Researcher: A site built to accept a phosphate is rich in positive charge and hydrogen-bond donors, which a protein partner must satisfy with its own side chains. Our target is a phosphohistidine phosphatase from Alphaproteobacteria.

Its sequence is: MPTLILMRHAKAVRDNEAPSDRARGLTQRGRREAAEAAAAMRDQGVRPSVVRASNAVRTVETAEIVIGAIAPEVEARFADALYLAEAGVIWADATRVATDAQGAVLTIGHNPGLHELVMRLVERSGERSALARCFLDDMPTASWIAFEVEGGELDSSGARVIGGWAPGREV

The starting 71-residue minibinder is: SREVTLRYAGDTYRSRDPSPKLLRLLAEIRARPVADLSIRLDDDGFVQVRVRFEGEDRPRIVWFRPIPPGQ

Structure prediction before any mutation:
């Protein structure tokens, strides 16, 4: 069963600090939290073998921090289709990539589509941990949650939560 | 085109051609006891409307793309 790590980009600069939404890069807080998120992946044994991200600067920079910290041999593969993508698009990309992956697929994306995908998978998993249930309320920047999934159609795939992290949560 | 204006905690948010889902949620917020309400601009440029009604375990969440300020 493939492993998917679904991560939101870290905290980005405001609209008035970049020439476009696509060009908004990470704040210093965002960079610190991305590094903490990566450390949590390592500490929980959830290490990416493939990294997928949108081509927004904030998702690219988040990917670079995670790769540099815990998976330096991995090259991220960026896709315009993942920019502000809906849940179904994120799911289709991640499960397609997972058919050839030798380990976990990390997807770094955007709300609301990423959060909608996460909520559907948490609900389907029946997971009752406090951290996983908090994702039913919100998906903060830099947070991630990992699933083992059956794959196939989003509406019929089983899911099991295998890890997660959000800023300000104790390990 | 139709607009809805939301004022919350000193901020103003505008939706052009609001979805039926948003309109139903707003009507329900006016009609039912609310335990928790949050409206904010998300870091990806969408407005999140999140409400937990008294007697319900989970929040209901609707997003919309706002009209930018000054337009």

Modeller: All structures and binding outcomes here are computed, not measured. Each design is compared with the baseline, the best one so far.

Researcher: Is p.Arg50His predicted to improve on the starting binder?

Modeller: No, it's on par. The binder's strand residue Arg50 only grazes target Asp137 and Asp138. Histidine hydrogen-bonds to Asp137's backbone and side chain, without evident benefit, so arginine stays.

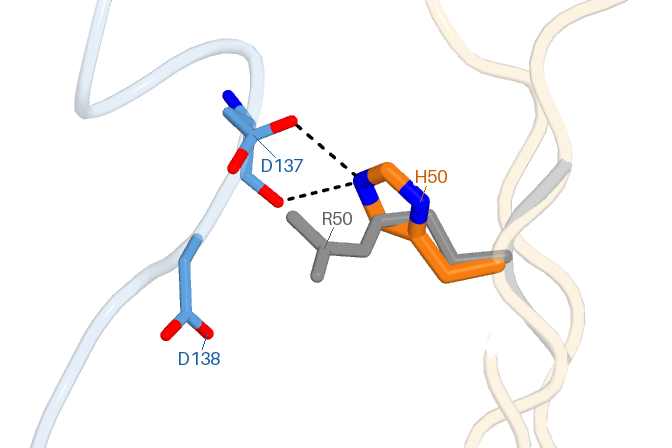
The p.Arg50His change beside target Asp137 and Asp138, with the old side chain gray, the new orange and target residues blue. Each close-up shows one of several predicted models, with close polar atoms joined by dashes; the discussion ignores those that don't recur across predictions.

Researcher: Does p.Pro59His hurt predicted binding?

Modeller: No, it helps, and becomes the baseline. The binder's loop proline rests against target Asp137, while histidine hydrogen-bonds to it. A donor probably suits that carboxylate better than a nonpolar ring.

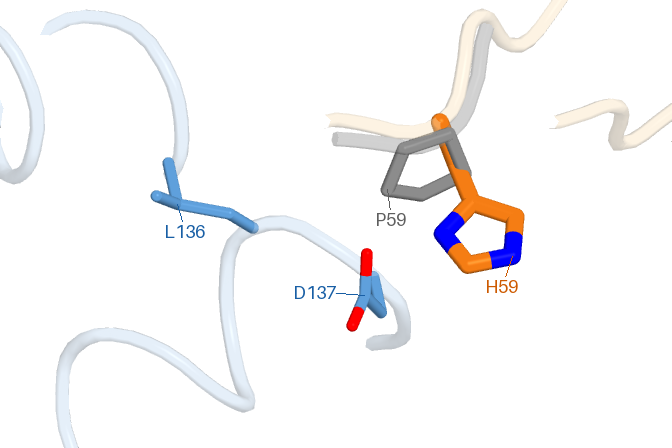
The p.Pro59His change with target Leu136 and Asp137.

Researcher: Is p.Gln48Met a gain or a loss?

Modeller: A predicted gain, and it carries forward. The binder's strand glutamine brushes target Asp137 and Asp138, and methionine makes no lasting contact, so the contacts don't explain this.

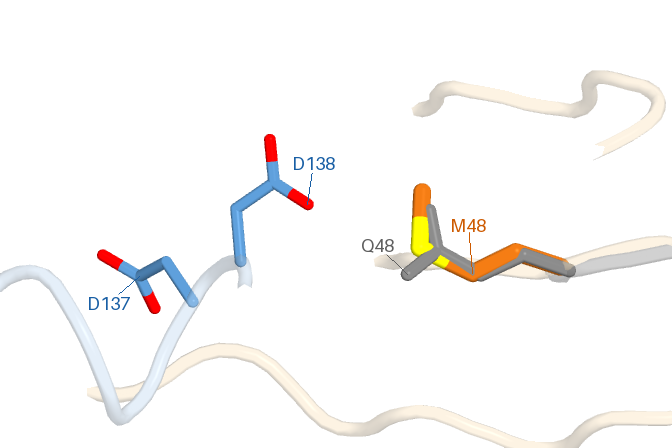
The p.Gln48Met change with target Asp137 and Asp138.

Researcher: Does p.Ile61Phe strengthen, weaken or preserve binding?

Modeller: It weakens it greatly, by this estimate. The binder's strand isoleucine lies against target Asp137. Phenylalanine also reaches helical His115 and Met119, and binder Arg58 is no longer near the like-charged target Arg133. Neither accounts for the loss.

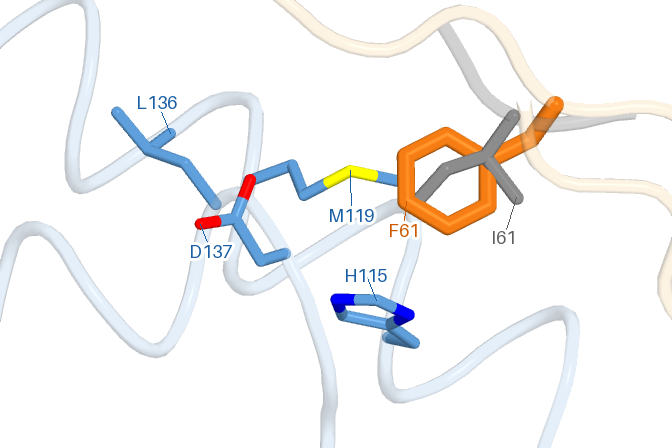
The p.Ile61Phe change with target His115, Met119, Leu136 and Asp137.

Researcher: Would p.Arg58Asn be worth keeping?

Modeller: No, predicted binding declines. In this baseline, the binder's loop arginine leans on target Leu136, though close to Arg133. Asparagine makes no stable contact, so the long side chain's packing may outweigh any repulsion.

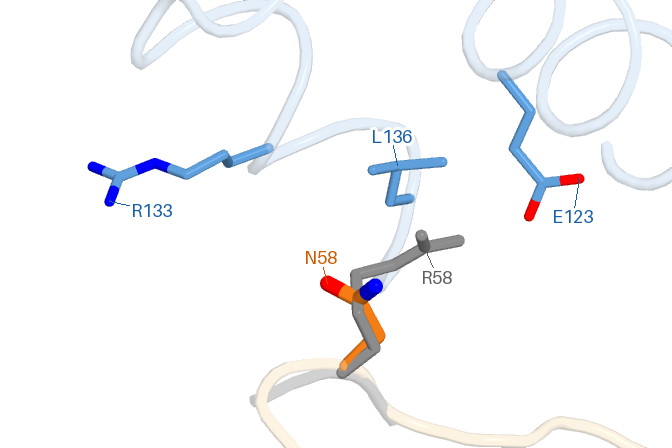
The p.Arg58Asn change with target Glu123, Arg133 and Leu136.

Researcher: Does p.Arg40Glu + p.Asp43Glu + p.Arg58Asn + p.Arg65Phe improve on the baseline?

Modeller: No, it's a large predicted step backward. Binder position 40 loses its salt bridge to target Asp138, position 58 only skims the surface, and position 65 loses a faint touch on Leu84. Binder Glu43 keeps the bridge to Lys11 and adds one to Arg24, but leaves Thr141. Binder His59 gains a backbone hydrogen bond to Asp137. Asn58 is unfavorable alone, but the rest of the blame can't be apportioned.

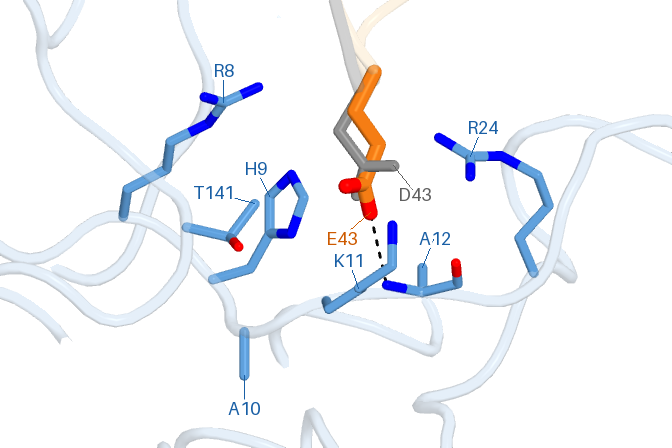
The p.Asp43Glu change with target Arg8, His9, Lys11, Ala12, Arg24 and Thr141.

Researcher: Does p.Arg50Glu harm binding?

Modeller: Yes, modelled binding suffers. Binder Arg50 now donates a hydrogen bond to the target's Asp137 backbone. Glutamate cannot, and it brings negative charge near that aspartate, which probably repels it.

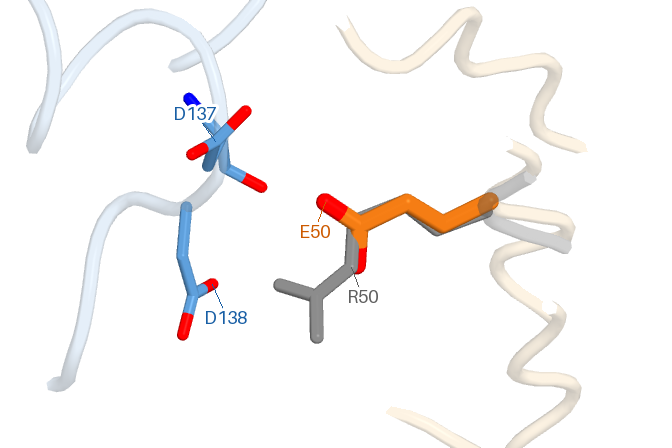
The p.Arg50Glu change with target Asp137 and Asp138.

Researcher: Gain or loss for p.Arg40Lys + p.Arg50Met + p.Arg58Leu + p.Ile61Val?

Modeller: A heavy predicted loss, with no reliable placement on the target. The original binder residues all engage the target's Leu136 to Asp138 stretch. Disturbing them together may be too much, but no single change can be blamed.

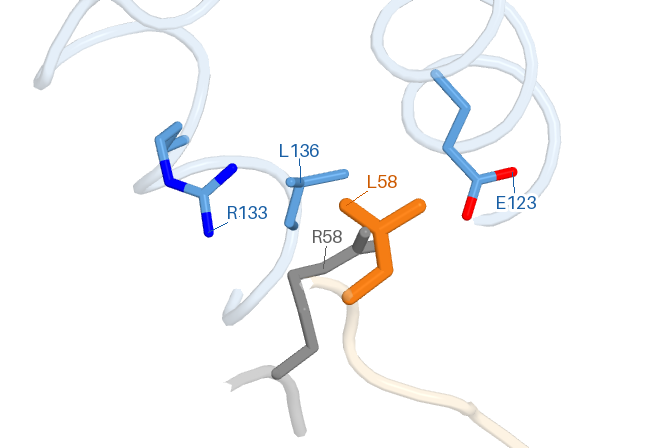
The p.Arg58Leu change with target Glu123, Arg133 and Leu136.

Researcher: What is your estimate for p.Arg2Leu?

Modeller: It preserves predicted binding. Neither side chain engages the target from this loop at the binder's N terminus, and the baseline stands.

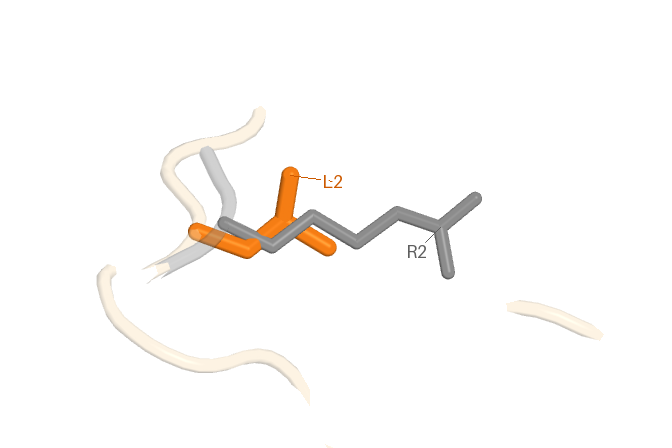
The p.Arg2Leu change, with no target residue close enough to draw.

Researcher: Is p.Arg40Phe + p.Asp42Asn + p.Asp43Glu + p.Arg50Trp worth adopting?

Modeller: No, predicted binding falls steeply, and the binder's position becomes uncertain. Neutral side chains at binder positions 40 and 42 cannot form the salt bridges to target Asp138 and Arg8. That may contribute, though the four changes aren't separated here.

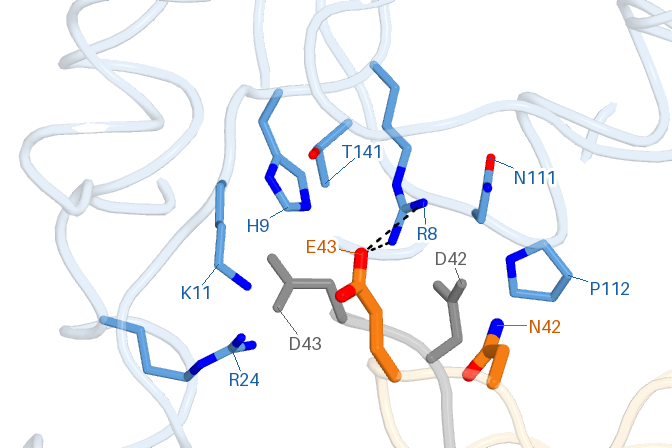
The p.Asp43Glu and p.Asp42Asn changes with target Arg8, His9, Lys11, Arg24, Asn111, Pro112 and Thr141.

Researcher: Is p.Asp42Asn alone an improvement?

Modeller: No, it's a major step backward in the prediction. The binder's strand aspartate pairs with target Arg8, whereas asparagine only grazes Arg8 and Asn111. Binder Arg58 also leaves the vicinity of target Arg133. Since the amide is nearly the same size as the acid, charge is probably what matters.

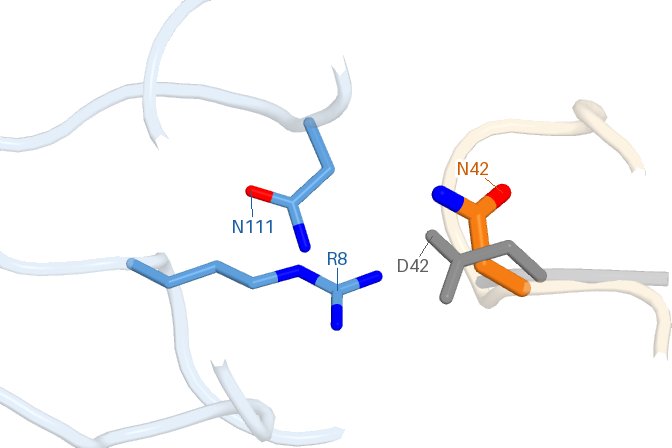
The p.Asp42Asn change with target Arg8 and Asn111.

Researcher: Does p.Arg50Ile hurt?

Modeller: Yes, predicted binding suffers badly. Isoleucine gives up the hydrogen bond to the target's Asp137 backbone and finds no substitute. With histidine tolerated earlier and glutamate unfavorable, this binder position seems to need a donor.

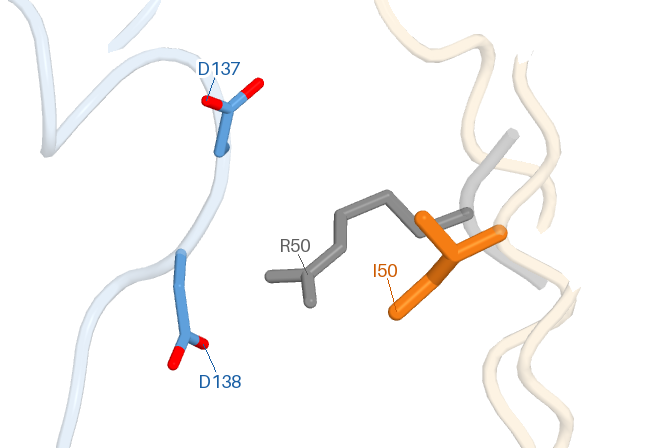
The p.Arg50Ile change with target Asp137 and Asp138.

Researcher: Is p.Arg2Leu + p.Ser15Val + p.Ser38Asp + p.Ile61Phe a gain or a loss?

Modeller: A predicted gain, and all four enter the baseline. Binder positions 2, 15 and 38 have no persistent target contact before or after. Phe61 again extends from target Asp137 to His115 and Met119, and binder Arg58 again loses its proximity to Arg133. Yet Phe61 alone is strongly unfavorable and Leu2 alone is neutral. The benefit belongs to the combination, and the contacts don't reveal why.

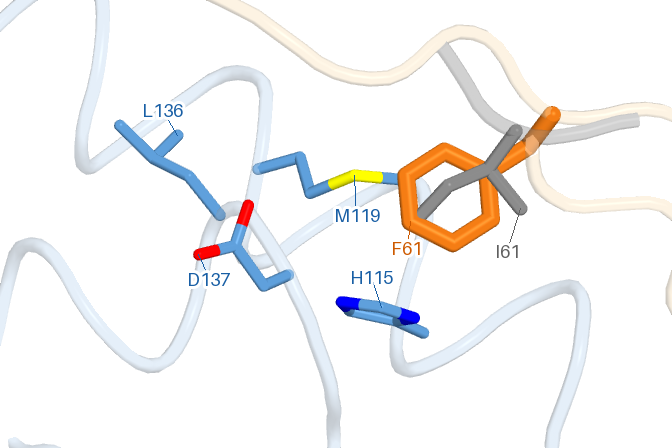
The p.Ile61Phe change with target His115, Met119, Leu136 and Asp137.

Researcher: Does p.Phe61Met strengthen, weaken or preserve binding?

Modeller: It weakens it, by this estimate. Methionine touches the same target residues, His115, Met119 and Asp137. In this background, a rigid ring may fit them better than a flexible chain.

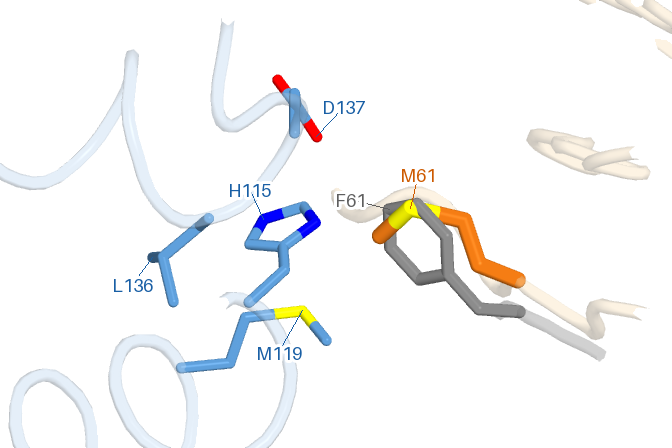
The p.Phe61Met change with target His115, Met119, Leu136 and Asp137.

Researcher: Would p.Asp42Tyr be worth keeping?

Modeller: No, computed binding declines. Tyrosine trades the bridge to target Arg8 for packing against Asn111 and His115 and a hydrogen bond to His115, and the binder shifts. Its Asp43 takes over Arg8 but stops packing against His9 and Lys11. Its Arg40 swaps the Asp138 bridge for a hydrogen bond to Asp137's backbone, and its Met48 meets Pro112. The new contacts apparently don't repay the old ones.

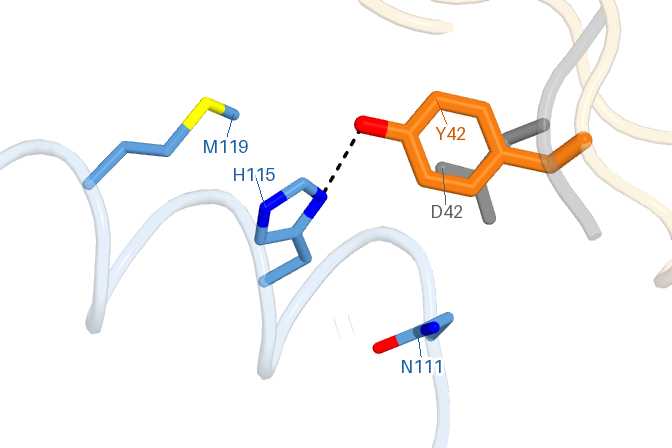
The p.Asp42Tyr change with target Asn111, His115 and Met119, the old binder overlaid on the new pose.

Researcher: Does p.Asp44Ile improve on the baseline?

Modeller: No, it's predicted to be far worse, with no dependable binding arrangement. The binder's loop aspartate forms salt bridges with the target's Arg8 and Arg58, hydrogen-bonds to His9, His110 and the Asn111 backbone, and rests against Leu84. It plausibly stands in for phosphate, which a hydrocarbon side chain cannot do.

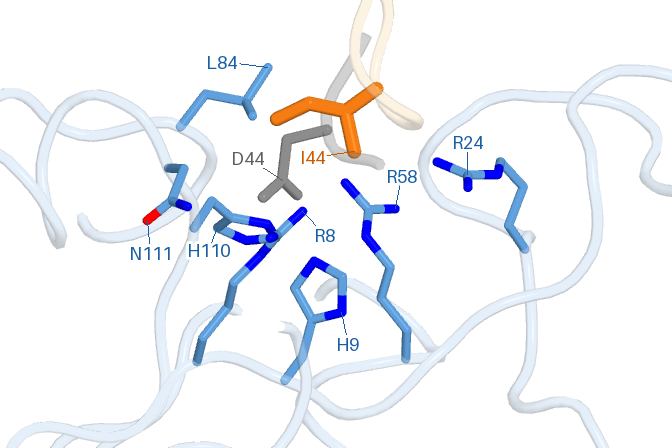
The p.Asp44Ile change with target Arg8, His9, Arg24, Arg58, Leu84, His110 and Asn111.

Researcher: Does p.Trp63Gly hurt binding?

Modeller: Yes, severely in the prediction, and no credible pose remains. The binder's tryptophan covers helical Pro112 and Glu116 on the target. Glycine removes that surface and may also loosen the binder's strand.

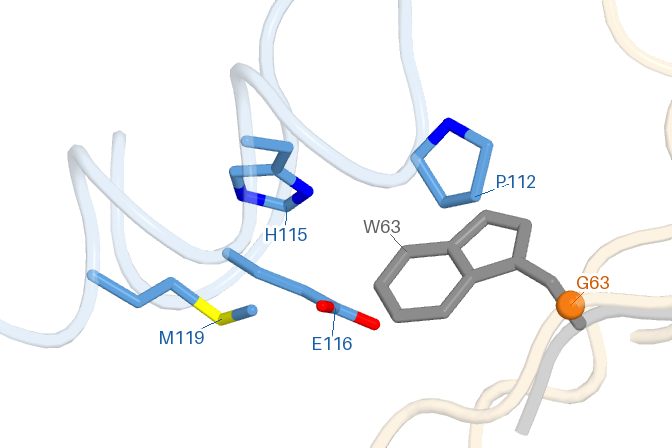
The p.Trp63Gly change with target Pro112, His115, Glu116 and Met119.

Researcher: Which design is best overall?

Modeller: The one carrying p.Arg2Leu + p.Ser15Val + p.Ser38Asp + p.Gln48Met + p.Pro59His + p.Ile61Phe. It is predicted to bind far better than the start, with a confidently modelled interface.

Its sequence is: SLEVTLRYAGDTYRVRDPSPKLLRLLAEIRARPVADLDIRLDDDGFVMVRVRFEGEDRHRFVWFRPIPPGQ

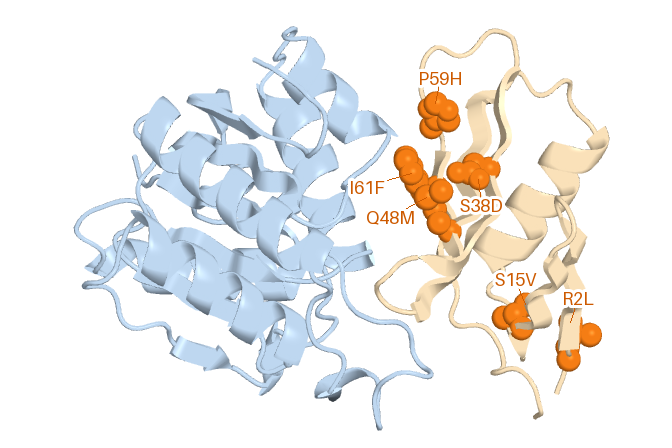
The final complex, with the target pale blue, the binder pale orange and side chains that differ from the start as orange spheres.

Researcher: What does this target want from a binder?

Modeller: The predictions favor carboxylates in its basic pocket: binder Asp44 among the target's arginines and histidines, Asp42 at Arg8, and Asp43 at Lys11, though position 43 is never changed alone.

Along the acidic edge they favor donors and positive charge: binder Arg50 and His59 at target Asp137, and Arg58, which bridges to Glu123 in the final model. Binder Arg40 pairs with Asp138, though it too is changed only in combinations.

They also favor aromatic cover: binder Trp63 on target Pro112 and Glu116, the untested Phe46 on Leu84 and Pro112, and Phe61 on His115 and Met119, but only alongside its companion changes.

They argue against neutralizing binder position 42 or 44, placing an acid or a hydrocarbon at 50, shortening 58, or stripping the ring from 63. Added contacts alone don't ensure better predicted binding.